# Fitting a helical minibinder to an aromatic and basic surface of an MmcQ/YjbR protein

A surface that mixes aromatic rings with positive charges poses a double problem: a binder must cover the rings while leaving the neighbouring polar groups either paired or solvated. The site considered here, on the MmcQ/YjbR family DNA-binding protein of Bifidobacterium magnum, presented such a mixture, mostly on loops. A script made substitutions in a 68-residue minibinder, and each variant was compared with the current lead, the best design up to that point. Binding was never measured, and all structures and outcomes below were computed predictions.

Target sequence: MQPHFDTVSNMTTHTATRNGIIEYIGEHYSVDPEYLWKKYPDYAVFRHADNRKWFAIVMTVTAQQLHIAPDSIAGESVDIIDVKCDPDVNAALQGQPGFLPGYHMNHKNWITIMLDGRVPDEQIFELIDTSYDLTRR

Starting binder sequence: MREIVERLLGYLRRMLETGDEKYFDYFGDRYQDNAGKFPPEIDRFLAEAQLAAWEEFERQQARARARR

This is the structural model for those sequences.
């Protein structure tokens, strides 16, 4: 006999997922994702409506692309987000679980955050808000 | 417009020619400074070029590491 609800599984689910982030940005900033890459049609870019600067990019990549797994575990998917980040804060976060150098972005000004739950949801949303503010001009 | 696009592509080319990641940073800064100024097809082309160049750069770095 299994409970009707996914409540138990939802208690292990966090809100800063790909879909949760898309929803958050749409609700808070009225920005919908843009998909720019034919080879990676699910890479979602979020940019300001006025100045068109990028402030977040949500991607599904492999652990190999992030250099966090040996080639023998090729193909395992990892959801990530890139956000613009103050270089000093970025440097301080490097080395903490779930933070990586900005994937295919400037490593000083951008940080990659894994969306697998190891970084608290609140921290992820705060970093998105900060990136939005940093790119407002 | 042509001059800005050529400069951006030149940074990516220079990164691949020299193996120096700083040129990728120059690309990123200049692209963001000009965000919104590119026609949509050019904007998409630049985004594709950026990612493709990064992937090639990563392959070059992996090959160099394996030769050691």
């Amino acid at each position: 006999m299994q409970p009707h609800f996914d409540t138990v599984s939802n208690m292990t689910t966090h809100t800063a997922t790909r879909n949760g982030i898309i929803e958050y940005i749409g609700e808070h900033y009225s920005v919908d994702p843009e998909y720019l890459w034919k080879k990676y049609p699910d890479y979602a870019v979020f940019r300001h409506a006025d100045n068109r600067k990028w402030f977040a990019i949500v991607m599904t990549v492999t652990a190999q692309q992030l250099h966090i797994a040996p080639d023998s575990i090729a193909g395992e998917s990892v959801d990530i987000i890139d956000v613009k980040c103050d270089p000093d804060v970025n440097a301080a976060l490097q080395g903490q679980p779930g933070f990586l150098p900005g994937y295919h972005m400037n490593h000083k000004n951008w940080i990659t955050i894994m969306l697998d739950g190891r970084v608290p949801d609140e921290q992820i949303f705060e970093l998105i808000d900060t990136s939005y503010d940093l790119t407002r001009r | 417009m042509r001059e800005i696009v050529e400069r951006l592509l030149g940074y990516l080319r220079r990164m691949l020619e020299t193996g120096d990641e700083k040129y990728f940073d120059y690309f990123g800064d200049r692209y963001q400074d000009n965000a919104g100024k590119f026609p949509p097809e050019i904007d998409r082309f630049l985004a594709e070029a950026q990612l493709a160049a990064w992937e090639e750069f990563e392959r070059q770095q992996a090959r160099a590491r394996a030769r050691r």

## 1. Tyr31 to His

Changing Tyr31 to His, in the binder's second helix, was predicted to weaken binding. Tyrosine had both rested against target Trp54 and hydrogen-bonded to it. Histidine kept only the packing, probably because its shorter side chain could not reach as far as the phenolic hydroxyl.

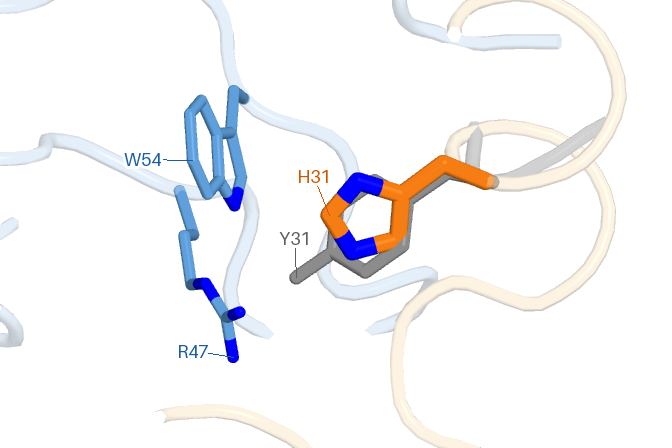
Tyr31 to His beside target Arg47 and Trp54, with the old side chain in gray, the new one in orange and target residues in blue. Here and below, any dashes link polar atoms that lie close in one sampled model; only those that persist from model to model count as bonds in the text.

## 2. Ala47 to Leu

The Ala47 to Leu variant, altered in the third helix, ranked lower. Leucine met the same target residues as alanine (Leu36, Trp37 and Trp54), but contacts elsewhere disappeared, including the hydrogen bond from binder Tyr31 to target Trp54. The added bulk may have pushed the surfaces apart.

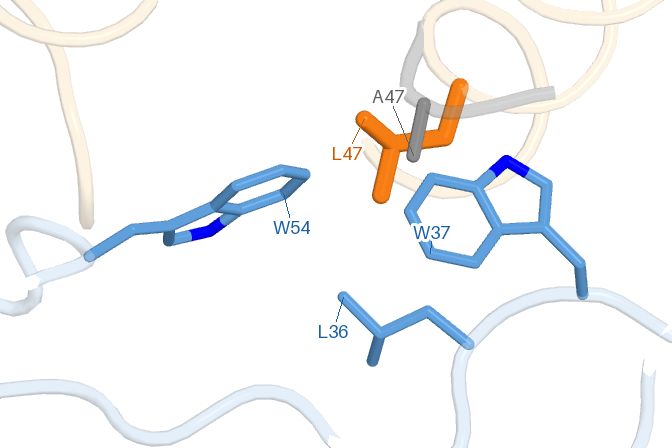
Ala47 to Leu among target Leu36, Trp37 and Trp54.

## 3. Glu21 to Arg and Gln50 to Arg

Together, Glu21 to Arg and Gln50 to Arg increased predicted affinity, and this variant became the current lead. In the second helix, Arg21 preserved a hydrogen bond to target His107, packed against that residue and bonded to the backbone of target Met105. In the third, Arg50 only grazed the target, whereas glutamine had lain against its His104. Binder Tyr31 also gained a hydrogen bond to target Arg47. Neither substitution could be credited alone.

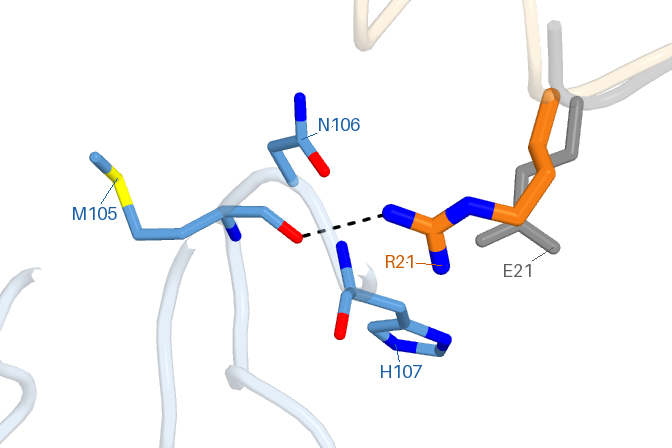
Glu21 to Arg near target Met105, Asn106 and His107.

## 4. Arg21 to His and Asp25 to Ser

Arg21 to His with Asp25 to Ser left the ranking essentially unchanged, and the pair was not retained. His21 lost both of arginine's hydrogen bonds but still touched target His107, while Ser25, a turn along the helix, maintained packing with target Asn106. Those bonds therefore seemed dispensable in this combination.

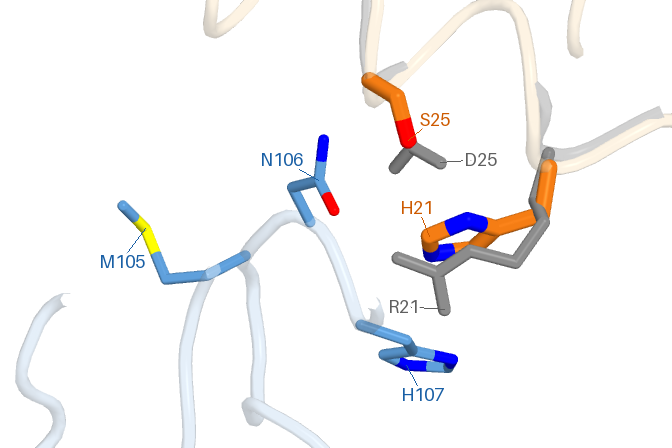
Arg21 to His and Asp25 to Ser alongside target Met105, Asn106 and His107.

## 5. Asp43 to Glu

Asp43 to Glu, in the third helix, was predicted to destabilize the complex severely. The salt bridge to target Arg47 survived, but binder Tyr31 lost its hydrogen bonds to target Arg47 and Trp54. One extra methylene apparently disturbed a polar network that depended on geometry as well as charge.

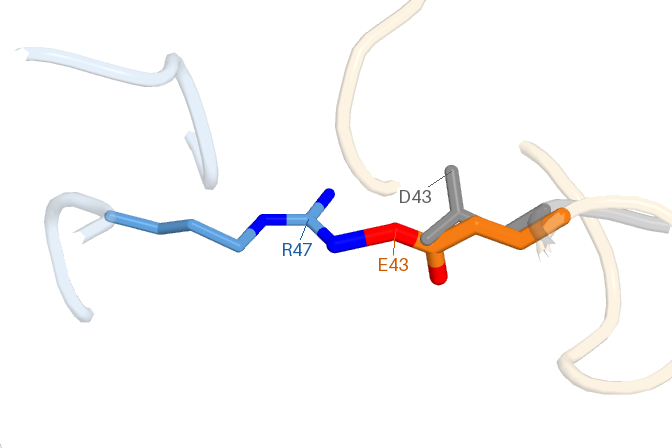
Asp43 to Glu next to target Arg47.

## 6. Arg50 to Leu

With Arg50 to Leu, predicted affinity decreased. Arginine had brushed target Trp54, His104 and Met105, whereas leucine made no persistent contact. Hydrogen bonds from binder Tyr31 to target Trp54 and from binder Glu48 to the backbone of target Lys38 also vanished, suggesting a partly indirect effect.

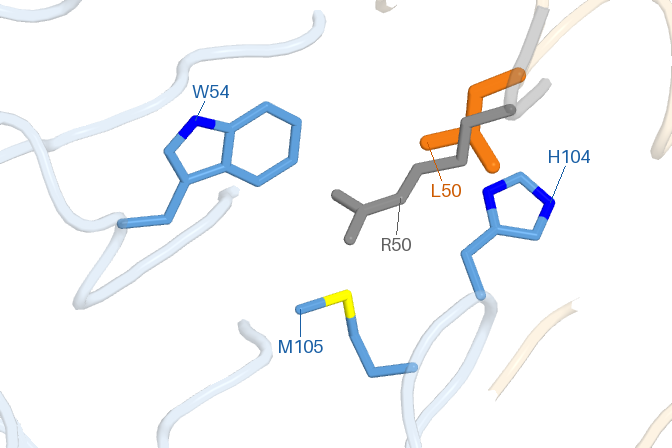
Arg50 to Leu with target Trp54, His104 and Met105.

## 7. Arg21 to Phe and Arg44 to Glu

The variant combining Arg21 to Phe and Arg44 to Glu ranked lower. Phenylalanine lay against target His107 but had no polar group to replace arginine's hydrogen bonds. In the third helix, Glu44 gave up a bond to the backbone of target Leu36. Either loss could have contributed.

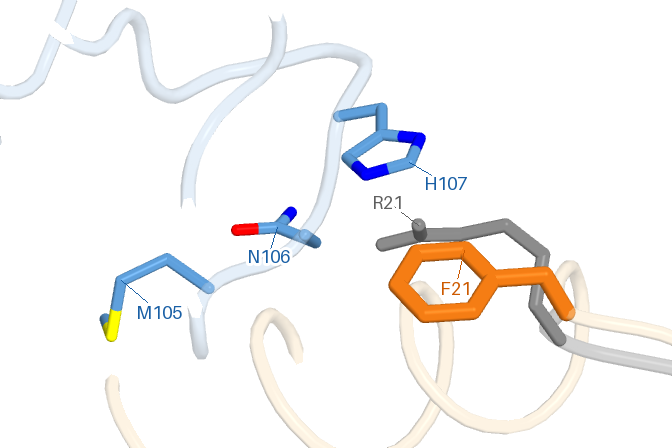
Arg21 to Phe near target Met105, Asn106 and His107.

## 8. Tyr31 to Arg and Gln32 to Met

Substituting Tyr31 to Arg and Gln32 to Met was predicted to weaken binding. Arg31 surrendered tyrosine's contacts and placed a positive charge close to target Arg47, a probable repulsion. Met32 still touched target Lys53 but lacked glutamine's packing against target Trp54 and its hydrogen bond to that residue's backbone. The two effects could not be separated.

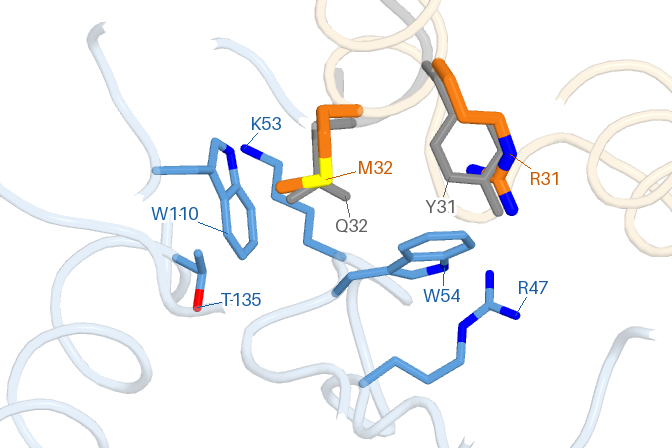
Tyr31 to Arg and Gln32 to Met amid target Arg47, Lys53, Trp54 and Trp110.

## 9. Gln32 to Leu and Glu48 to Asp

Gln32 to Leu with Glu48 to Asp sharply decreased predicted affinity. Leu32 found nonpolar contacts with target Trp54, Met105 and Trp110, but its side chain could not bond to the Trp54 backbone. Asp48 traded packing against target Trp37 and a bond to the target Lys38 backbone for a hydrogen bond to Trp37. The new contacts apparently failed to compensate for these losses and for others at binder Tyr31 and Ala35.

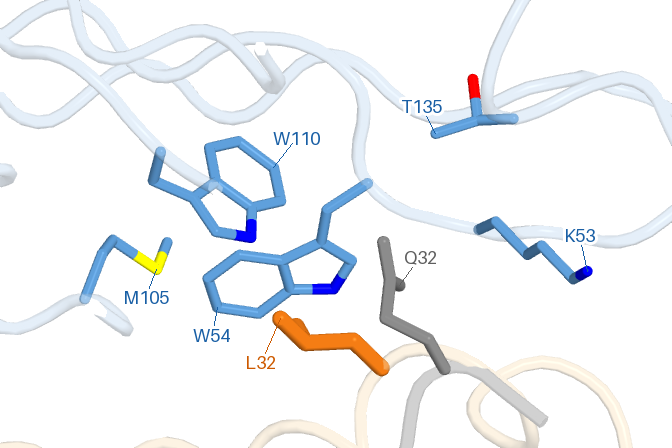
Gln32 to Leu among target Lys53, Trp54, Met105 and Trp110.

## 10. Arg21 to Tyr and Arg44 to Gln

Arg21 to Tyr and Arg44 to Gln ranked about level with the current lead, which stayed in place. Tyr21 packed against target His107 and bonded to the target Met105 backbone, while Gln44 preserved the bond to the backbone of target Leu36. Unlike the phenylalanine and glutamate of variant 7, both side chains could donate hydrogen bonds, which may explain the tolerance.

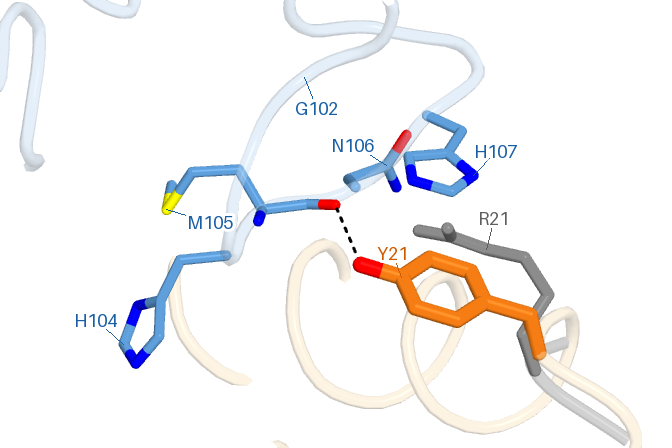
Arg21 to Tyr beside target His104, Met105, Asn106 and His107.

## 11. Glu48 to Leu

Glu48 to Leu, in the third helix, was predicted to destabilize the complex. Glutamate had lain along target Trp37 while bonding to the backbone of target Lys38. Leucine lost the bond and scarcely reached the ring, so greater hydrophobicity did not bring better packing.

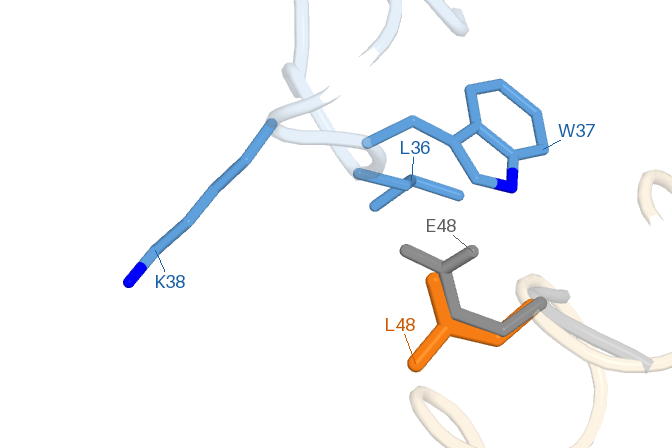
Glu48 to Leu near target Leu36, Trp37 and Lys38.

## 12. Ala47 to Tyr and Glu58 to Thr

Pairing Ala47 to Tyr with Glu58 to Thr gave a variant that ranked far lower. Tyr47 added a bond to the backbone of target Leu36, yet binder Tyr31 again lost its bond to target Trp54, as it had with Leu47. Further along the third helix, Thr58 lost glutamate's hydrogen bond to target His67. Crowding at one position and insufficient reach at the other were both plausible causes.

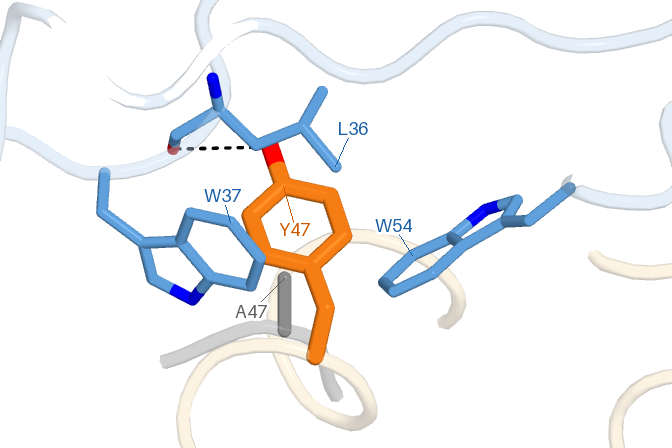
Ala47 to Tyr among target Leu36, Trp37 and Trp54.

## 13. Gly36 to Glu

Gly36 to Glu, in the second helix, was predicted to strengthen binding and was carried forward. The backbone hydrogen bond with target Asn51 persisted, and the new side chain lay against target Asn51 and Arg52. This added packing probably supplied the gain; an acid might also suit the basic surroundings, although no salt bridge appeared.

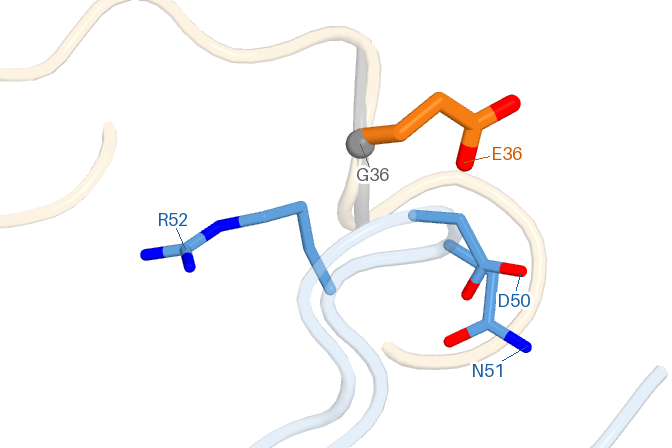
Gly36 to Glu alongside target Asp50, Asn51 and Arg52.

## 14. Glu58 to Asp

Glu58 to Asp made no appreciable difference to predicted affinity, so the current lead stood. The shorter acid still hydrogen-bonded to target His67, suggesting that either length would serve.

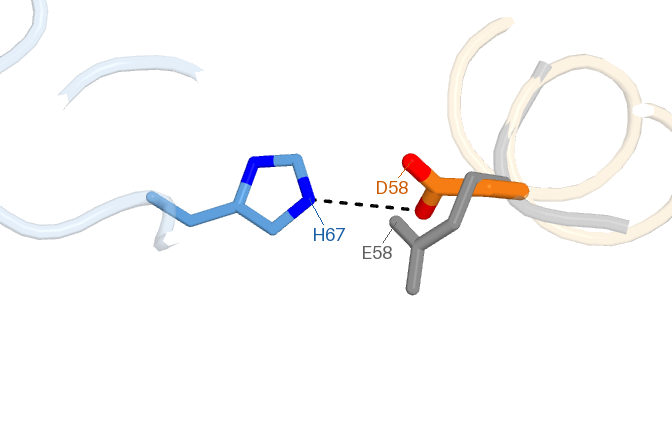
Glu58 to Asp next to target His67.

## 15. Asp43 to Glu and Arg50 to Ile

Asp43 to Glu combined with Arg50 to Ile was predicted to weaken binding. Glu43 formed salt bridges with target Arg47 and Arg52 but also approached the like charge of target Glu34. Ile50 only skimmed target Trp54, against which arginine packed in the current lead. Repulsion, looser packing or both may have outweighed the extra bridge.

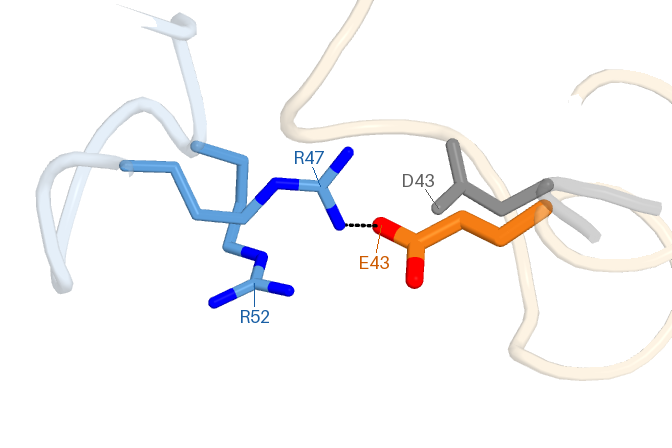
Asp43 to Glu with target Arg47 and Arg52.

## 16. Arg30 to Tyr and Glu58 to Asp

The variant carrying Arg30 to Tyr and Glu58 to Asp ranked higher and became the current lead. Asp58 kept the bond to target His67 and had been neutral alone, which pointed to Tyr30, by itself or in combination. Neither residue at this second-helix position touched the target consistently, however, so the contacts did not explain the gain.

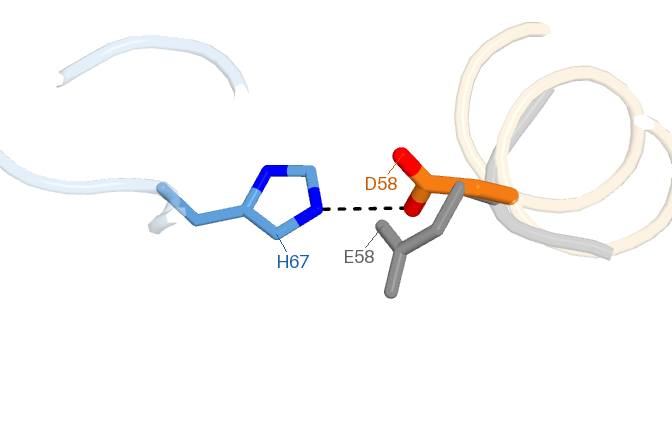
Glu58 to Asp beside target His67.

## 17. Phe24 to Gly

Phe24 to Gly, in the second helix, was predicted to stabilize the complex and was retained. Glycine gave up the ring's contact with target His104, while binder Asp58 switched its hydrogen bond from target His67 to His104 and binder Glu55 gained packing against target Tyr40. Removing the ring may have let the third helix settle differently, despite glycine's usual cost to helix stability.

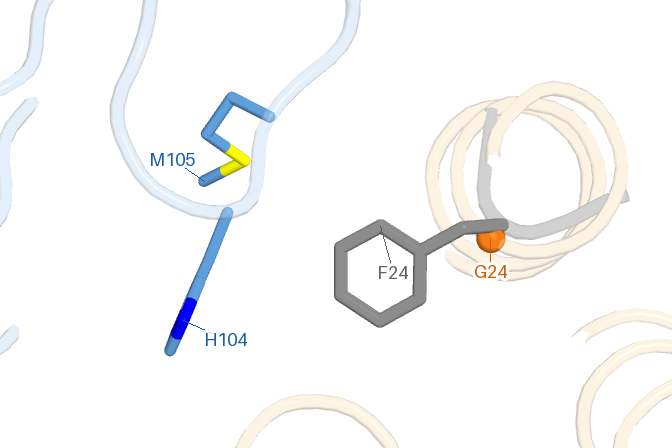
Phe24 to Gly near target His104 and Met105.

## The resulting design and the preferences of the site

Variant 17 was the best design overall and ranked far higher than the start. It carried Glu21 to Arg, Phe24 to Gly, Arg30 to Tyr, Gly36 to Glu, Gln50 to Arg and Glu58 to Asp.

Final binder sequence: MREIVERLLGYLRRMLETGDRKYGDYFGDYYQDNAEKFPPEIDRFLAEARLAAWEEFDRQQARARARR

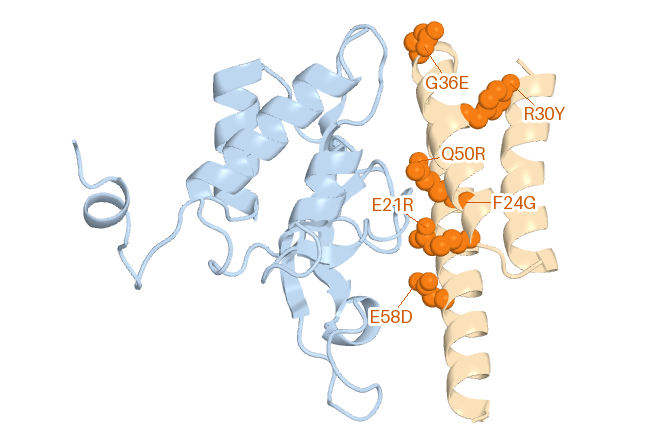
The final complex, with the target in pale blue, the binder in pale orange and side chains that differ from the start as orange spheres.

The predictions favored a closely fitted polar network around target Arg47 and Trp54. On the binder, this meant a hydroxyl-bearing ring at position 31, a short acid at 43 and probably an amide at 32. Around target Trp37, they favored a small residue at binder position 47 and, at 48, a glutamate able both to pack and to reach the target backbone. Glutamate was preferred to glycine at binder position 36, and arginine to leucine at 50. Binder Leu51, Trp54 and Glu55 also carried the interface, meeting target Trp37, His104 and Lys39 respectively, but were never varied.

Elsewhere on the binder, position 21 accepted several side chains capable of hydrogen bonding, though only in paired substitutions, and position 58 accepted either acid. Glycine at 24 and tyrosine at 30 were favored in the backgrounds tested, without steady target contacts of their own. The predictions argued against enlarging position 47, lengthening the acid at 43, placing a positive charge beside target Arg47, and exchanging polar side chains for aliphatic ones merely because an aromatic ring lay nearby.